# Nanobody mutations against a DUF2442 domain-containing protein

Target, a DUF2442 domain-containing protein from Thiotrichales: MLIINEAEYIKDYLIWVEFNNNTKGVADFTTIVNKEEFSSLKEQDRFIEYGLDDTIFWRIRNSKNQIIKELDLAPEYILDNLMVK

Starting nanobody (VHH): QVQLQESGGGLVQAGGSLRLSCAASGSIKYIFLVGWYRQAPGKQRELVAHSVVGYPDDYADSVKGRFTISRDNAKNTVYLQMNSLKPEDTAVYYCNAFLSDGGEFINPYWGQGTQVTVSS

The two are predicted to dock like this:
């Protein structure tokens, strides 16, 4: 089972990631934050508040700071689609 | 093995200039992102400048208009030109680079740091 062991925010929508298979590199989430369902993550303060639990996830909050949605991406999706080469 | 080596630090009077260099050695295909950070005694490390391939350079507000990041890709060297230096710019300056080192993906490297001291 592929999982993300470590993640480090760099800048913009770039997060460095290390997978449990020793693959590591920079993931670019620009295409993700431009999708309608992820568009709240365009706010830098929201994007950097990611969590790591086997993969990267975000909790989306309303104006009262209540969690209204959780978003995640499969580690395989990140590895196959978002890594800078 | 990739290594980063900073140079160009030293003592300078307020209002003066210094140019820091960060030379990357080893098997390097290209440098994707480079950052300069600094840490003054008793303070947290802070970002000074970033340069990312395909994006405008980015600067901390405290250095905008005074500092310029640049690259010489032929030499695998990154520069920080620091003008109009102030005593509050005194810190150890660190080079950070995310680069292709022959693997499939981009990996981070850090230099050891170079001291910049600005006297009043």
């Amino acid at each position: 089972m592929l999982i993300i062991n470590e993640a480090e925010y760099i800048k913009d929508y770039l997060i460095w990631v290390e997978f449990n298979n020793n693959t590591k590199g920079v993931a670019d989430f620009t295409t993700i934050v431009n999708k309608e369902e992820f568009s709240s993550l365009k706010e830098q303060d929201r994007f950097i508040e990611y969590g790591l639990d086997d993969t990267i996830f975000w909790r989306i909050r309303n104006s009262k700071n209540q969690i209204i949605k959780e978003l995640d991406l499969a580690p395989e999706y990140i590895l196959d689609n978002l890594m800078v080469k | 093995q990739v290594q980063l080596q900073e140079s160009g630090g030293g003592l300078v009077q307020a209002g003066g200039s210094l140019r820091l260099s960060c030379a990357a050695s080893g098997s390097i295909k290209y440098i994707f992102l480079v950052g300069w950070y600094r840490q003054a005694p008793g303070k947290q490390r802070e970002l000074v400048a970033h340069s990312v391939v395909g994006y405008p350079d980015d600067y901390a507000d405290s250095v905008k208009g005074r500092f310029t990041i640049s690259r010489d890709n032929a030499k695998n060297t990154v520069y920080l030109q620091m003008n109009s230096l102030k005593p509050e710019d005194t810190a150890v300056y660190y080079c950070n680079a995310f680069l292709s080192d022959g693997g499939e993906f981009i990996n981070p490297y850090w230099g050891q740091g170079t001291q910049v001291t600005v006297s009043s």

The starting design lay across target strand residues I10, K11, L14, W16, T23 and V26, reaching helical L79 and the C-terminal M83, V84 and K85. Numbering runs sequentially along each chain, without an antibody scheme, and all mutations were in the nanobody.

All structures and effects on binding were computed, not measured. Each variant was built on the running best, initially the starting design, and compared with it.

## 1. D to E at position 101

D101, in CDR3, had no lasting contact with the target. Lengthening it to glutamate ranked worse. The variant could not be placed confidently on the target, a result that the contacts did not explain.

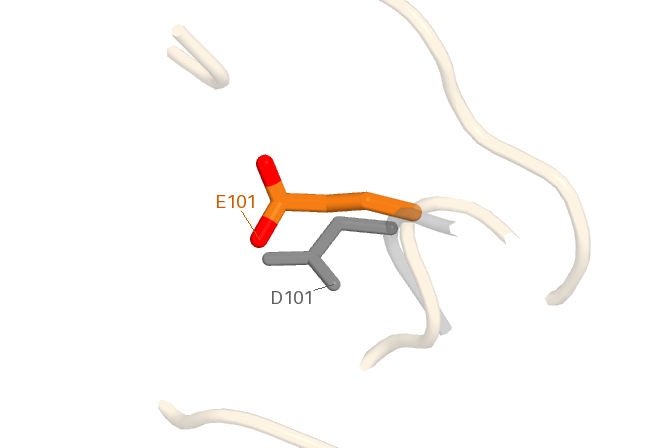
D to E at position 101, overlaid on the earlier pose, with no target residue near enough to draw; close-ups show old side chains gray, new ones orange and target residues blue. In every panel, a dashed line is a polar contact in that particular model; the text goes by what most predictions agree on, which may be fewer bonds.

## 2. L to A at position 33

L33, in CDR1, rested against target I10 and K11. Trimming it to alanine was predicted to be tolerated, ranking about level, and leucine was kept.

A33 only grazed I10. Nanobody F98 traded target V26 for E8, F105 traded L79 for N22 and K24, and Y30 lost its hydrogen bond to the K85 backbone. Gains and losses may have cancelled.

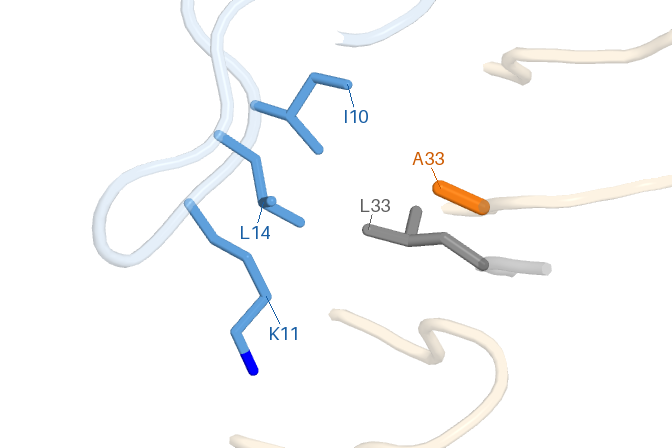
L to A at position 33, with target I10, K11 and L14.

## 3. N to K at position 107

N107, in CDR3, just brushed target K24. The variant with lysine ranked lower and had no reliable pose. A positive charge near K24 may have been unwelcome, or the longer chain may not have fitted.

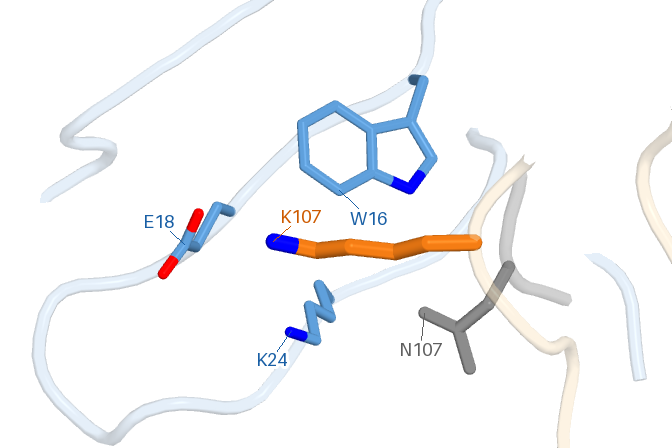
N to K at position 107, overlaid on the earlier pose, with target W16, E18 and K24.

## 4. F to M at position 98

F98, in CDR3, sat on a hydrophobic patch formed by target I10, W16 and V26. Methionine was expected to reduce affinity, and the binding mode became uncertain. A flexible chain probably covered the patch less well than a flat ring.

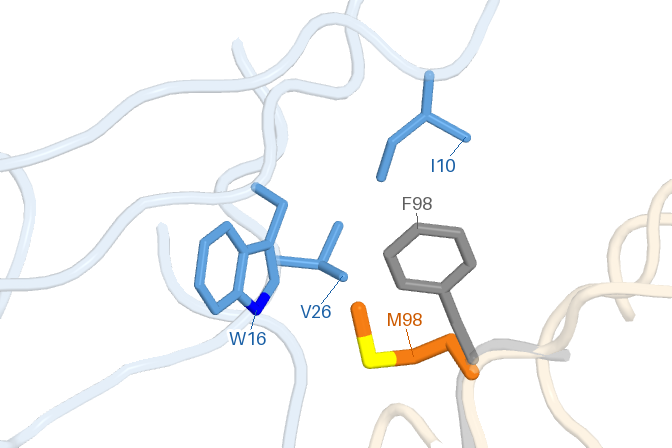
F to M at position 98, overlaid on the earlier pose, with target I10, W16 and V26.

## 5. F to I at position 105

F105, in CDR3, nestled among target T23, L79, M83 and K85. The mutation to isoleucine was predicted to be damaging. No dependable complex emerged, perhaps because a shorter, branched side chain could not span those residues.

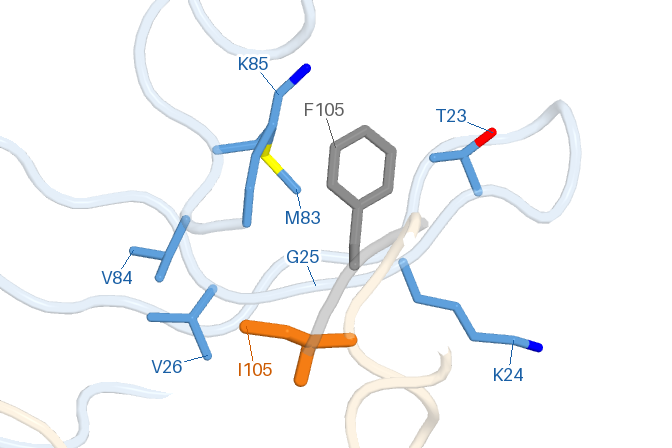
F to I at position 105, with target residues including T23, M83 and K85.

## 6. F to V at position 98

Valine replaced the ring that lay on target I10, W16 and V26. This variant ranked worse, with no trustworthy placement. Although hydrophobic, valine was probably too small to cover the patch.

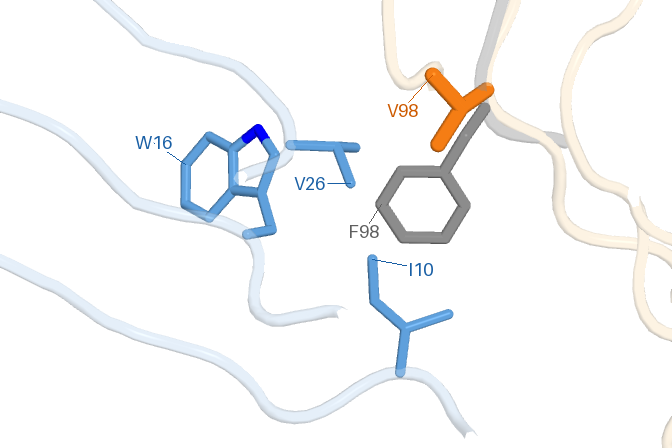
V in place of F at position 98, overlaid on the earlier pose, with target I10, W16 and V26.

## 7. F to K at position 98

Lysine took the place of the same ring against target I10, W16 and V26. It was expected to reduce affinity, and the pose was again unresolved. Besides removing the ring, it would have brought a charge onto a largely nonpolar surface.

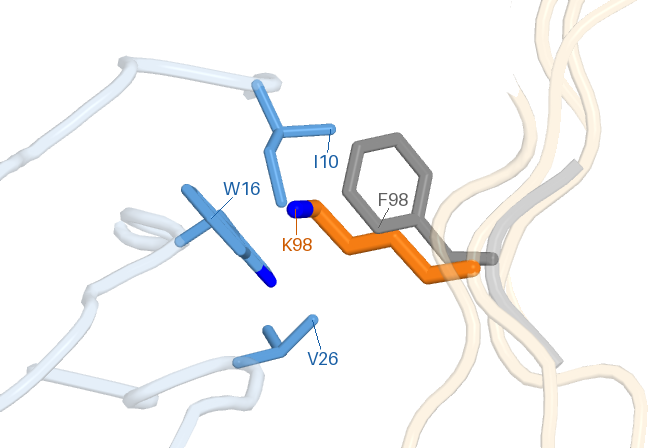
F to K at position 98, overlaid on the earlier pose, with target I10, W16 and V26.

## 8. Y to G at position 30

Nanobody Y30, in CDR1, leaned on target K85 and hydrogen-bonded to its backbone. Glycine ranked lower and left the docking uncertain. Removing the side chain likely cost that hold on the target's C-terminus and may have loosened CDR1.

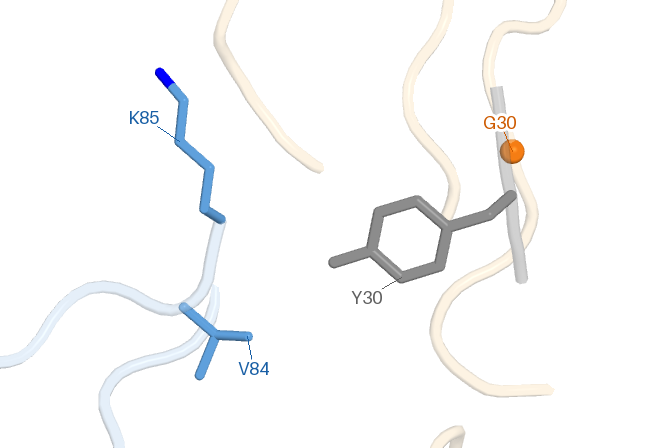
Y to G at position 30, with target V84 and K85.

## 9. F to Y at position 98

This mutation added a hydroxyl to the ring contacting target I10, W16 and V26. It was predicted to be advantageous, and the variant became the running best.

Y98 touched the same residues. Keeping the ring presumably preserved the fit, but no new contact accounted for the gain.

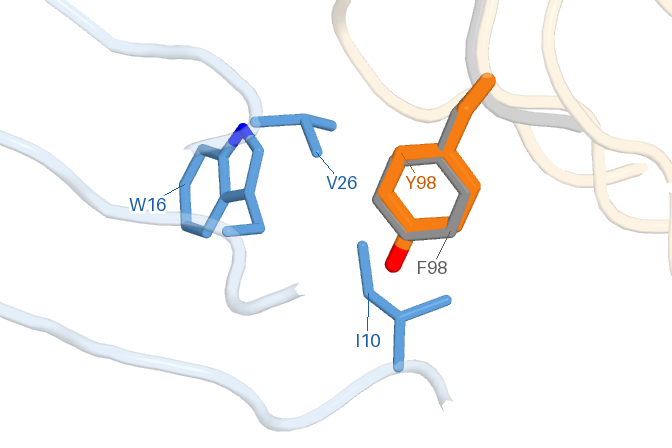
F to Y at position 98, with target I10, W16 and V26.

## 10. D to V at position 58

D58, in CDR2, made only glancing contact with target K11. With valine, the design ranked far worse and lacked a credible pose. So light a contact hardly explained this, though aspartate may have attracted K11 electrostatically or supported the shape of CDR2.

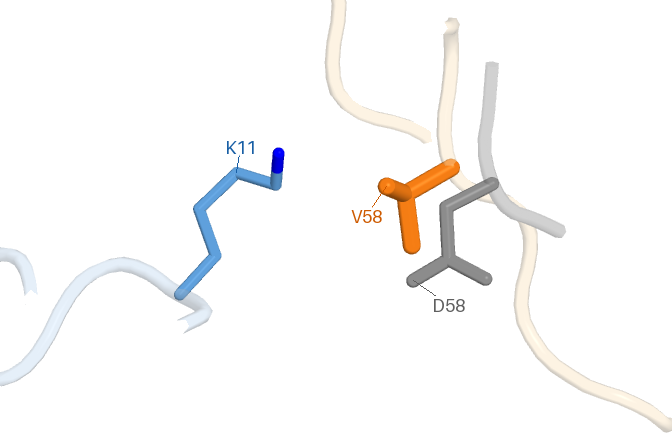
D to V at position 58, with target K11.

## 11. F to L at position 105

Leucine replaced the ring lying among target T23, L79, M83 and K85. The mutation was predicted to be highly damaging, and no convincing complex was found. Together with isoleucine, this suggested that hydrophobicity could not substitute for the ring's size and shape.

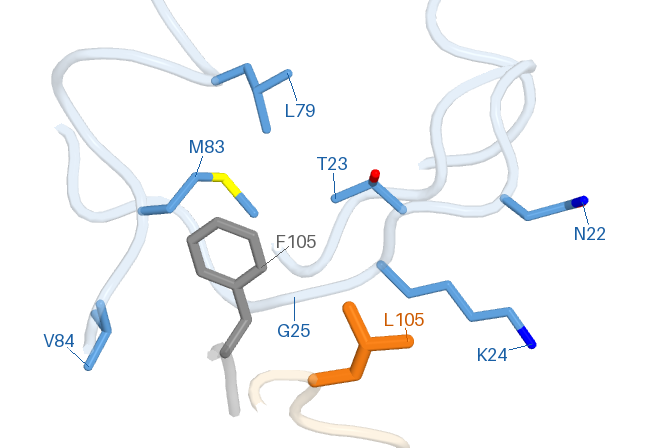
F to L at position 105, with target residues including T23, L79 and M83.

## 12. F to Y at position 32

F32, in CDR1, lay against target L14 and V84. Tyrosine was expected to enhance affinity greatly, and this variant, which retained Y98, became the running best.

Y32 kept the same partners, so its contacts left the large gain unexplained. The hydroxyl may have suited a partly exposed position or steadied the nanobody's loops.

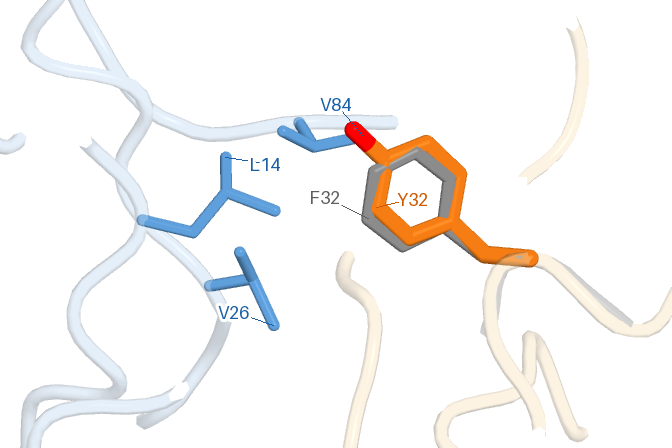
F to Y at position 32, with target L14, V26 and V84.

## 13. Y to W at position 98

Y98 covered target I10, W16 and V26. Enlarging it to tryptophan ranked far lower. W98 still reached the same residues, so the bulkier double ring may have fitted awkwardly between them and the neighboring nanobody side chains.

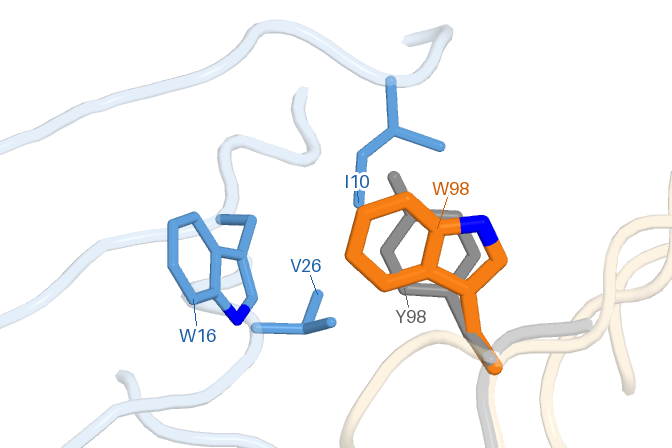
Y to W at position 98, with target I10, W16 and V26.

## 14. F to L at position 105

Leucine was tried again, now with Y32 present, in place of the ring contacting target T23, L79, M83 and K85. The variant ranked far worse and once more had no reliable pose. Y32 apparently could not compensate for losing this ring.

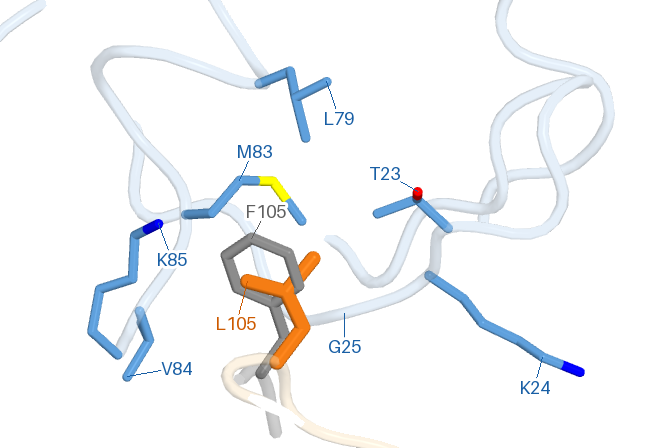
F to L at position 105, with target residues including L79, M83 and K85.

## 15. N to T at position 107

In the running best, N107 now lay against target K24 and hydrogen-bonded to its backbone and to W16. Threonine was expected to reduce affinity sharply.

T107 made no persistent target contact. Nanobody E104 also lost its packing and salt bridge with target K85, and I106 lost its backbone hydrogen bond with the V26 backbone. The asparagine amide seemed to hold this stretch of CDR3 against the strand.

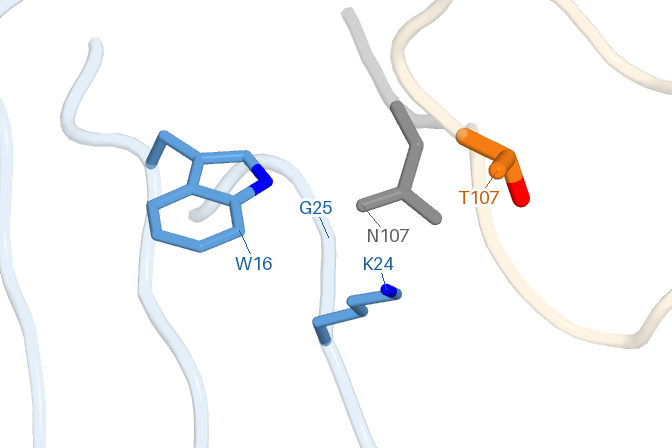
N to T at position 107, with target W16, K24 and G25.

## 16. N to S at position 107

Serine replaced the asparagine bonded to target W16 and the K24 backbone. This was predicted to be very damaging.

S107 failed to engage the target steadily, and the same E104 and I106 interactions disappeared. Since serine is unbranched, threonine's branching was unlikely to be the cause. Both probably lacked the amide's reach and bonding geometry, which lysine also could not supply.

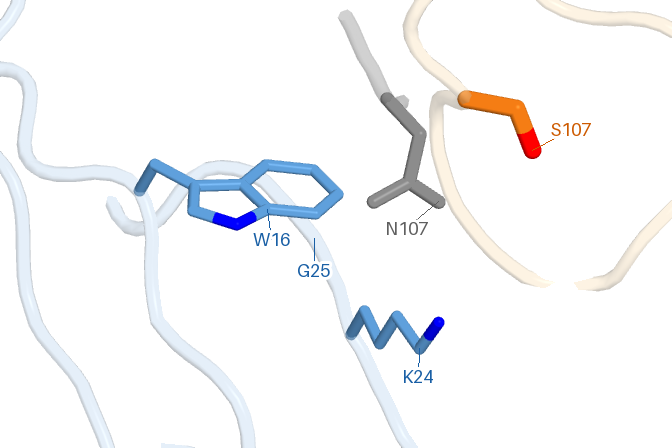
N to S at position 107, with target W16, K24 and G25.

## 17. Y to R at position 55

Y55, in CDR2, had no consistent target contact. The arginine variant ranked higher and became the running best.

R55 formed salt bridges with target D12 and D28 and lay against L14. Its long, positively charged side chain likely helped by reaching acidic residues that tyrosine had left unused.

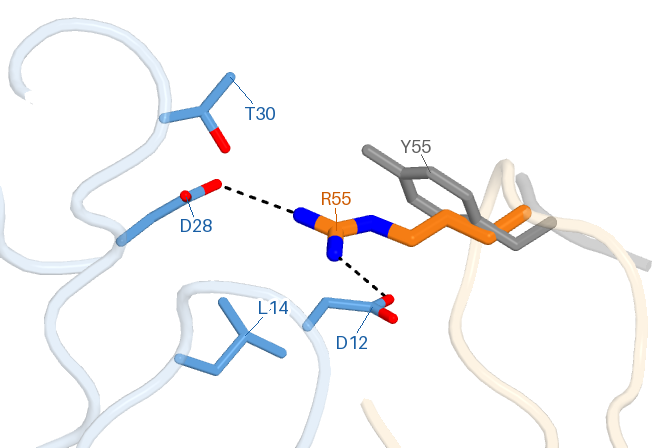
Y to R at position 55, with target D12, L14, D28 and T30.

## The final design

The best design overall carried F to Y at position 32, Y to R at position 55 and F to Y at position 98. It ranked far better than the start, with a confidently predicted interface.

Final sequence: QVQLQESGGGLVQAGGSLRLSCAASGSIKYIYLVGWYRQAPGKQRELVAHSVVGRPDDYADSVKGRFTISRDNAKNTVYLQMNSLKPEDTAVYYCNAYLSDGGEFINPYWGQGTQVTVSS

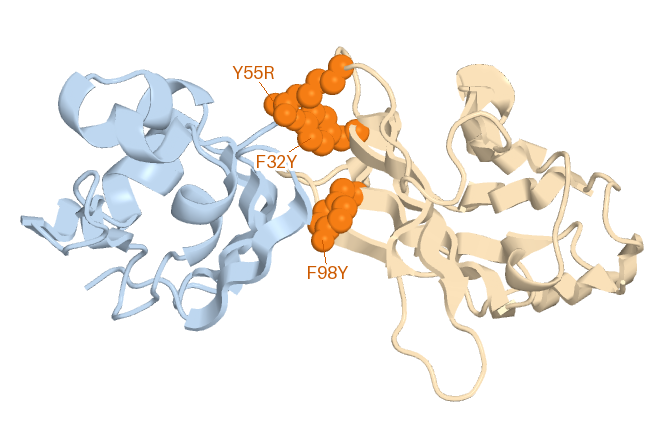
The final complex, with the target pale blue, the nanobody pale orange and the mutated side chains as orange spheres.

## What the predictions favored

The predictions favored aromatic rings on the target's hydrophobic surfaces: tyrosine at nanobody position 98 over I10, W16 and V26, tyrosine at 32 against L14 and V84, and phenylalanine at 105 among T23, L79, M83 and K85.

Polar contacts complemented these rings. The preferred residues were asparagine at 107 for target W16 and the K24 backbone, arginine at 55 for D12 and D28, and tyrosine at 30 for K85. Nanobody E104, I106 and P108, and H50 and V52 beside target K11, also made contacts but were never varied. Position 33 tolerated alanine.

The predictions argued against nonaromatic residues or tryptophan at 98, leucine or isoleucine at 105, lysine, threonine or serine at 107, and glycine at 30. They also favored keeping D58 and D101, so a residue with little target contact was not necessarily free to change.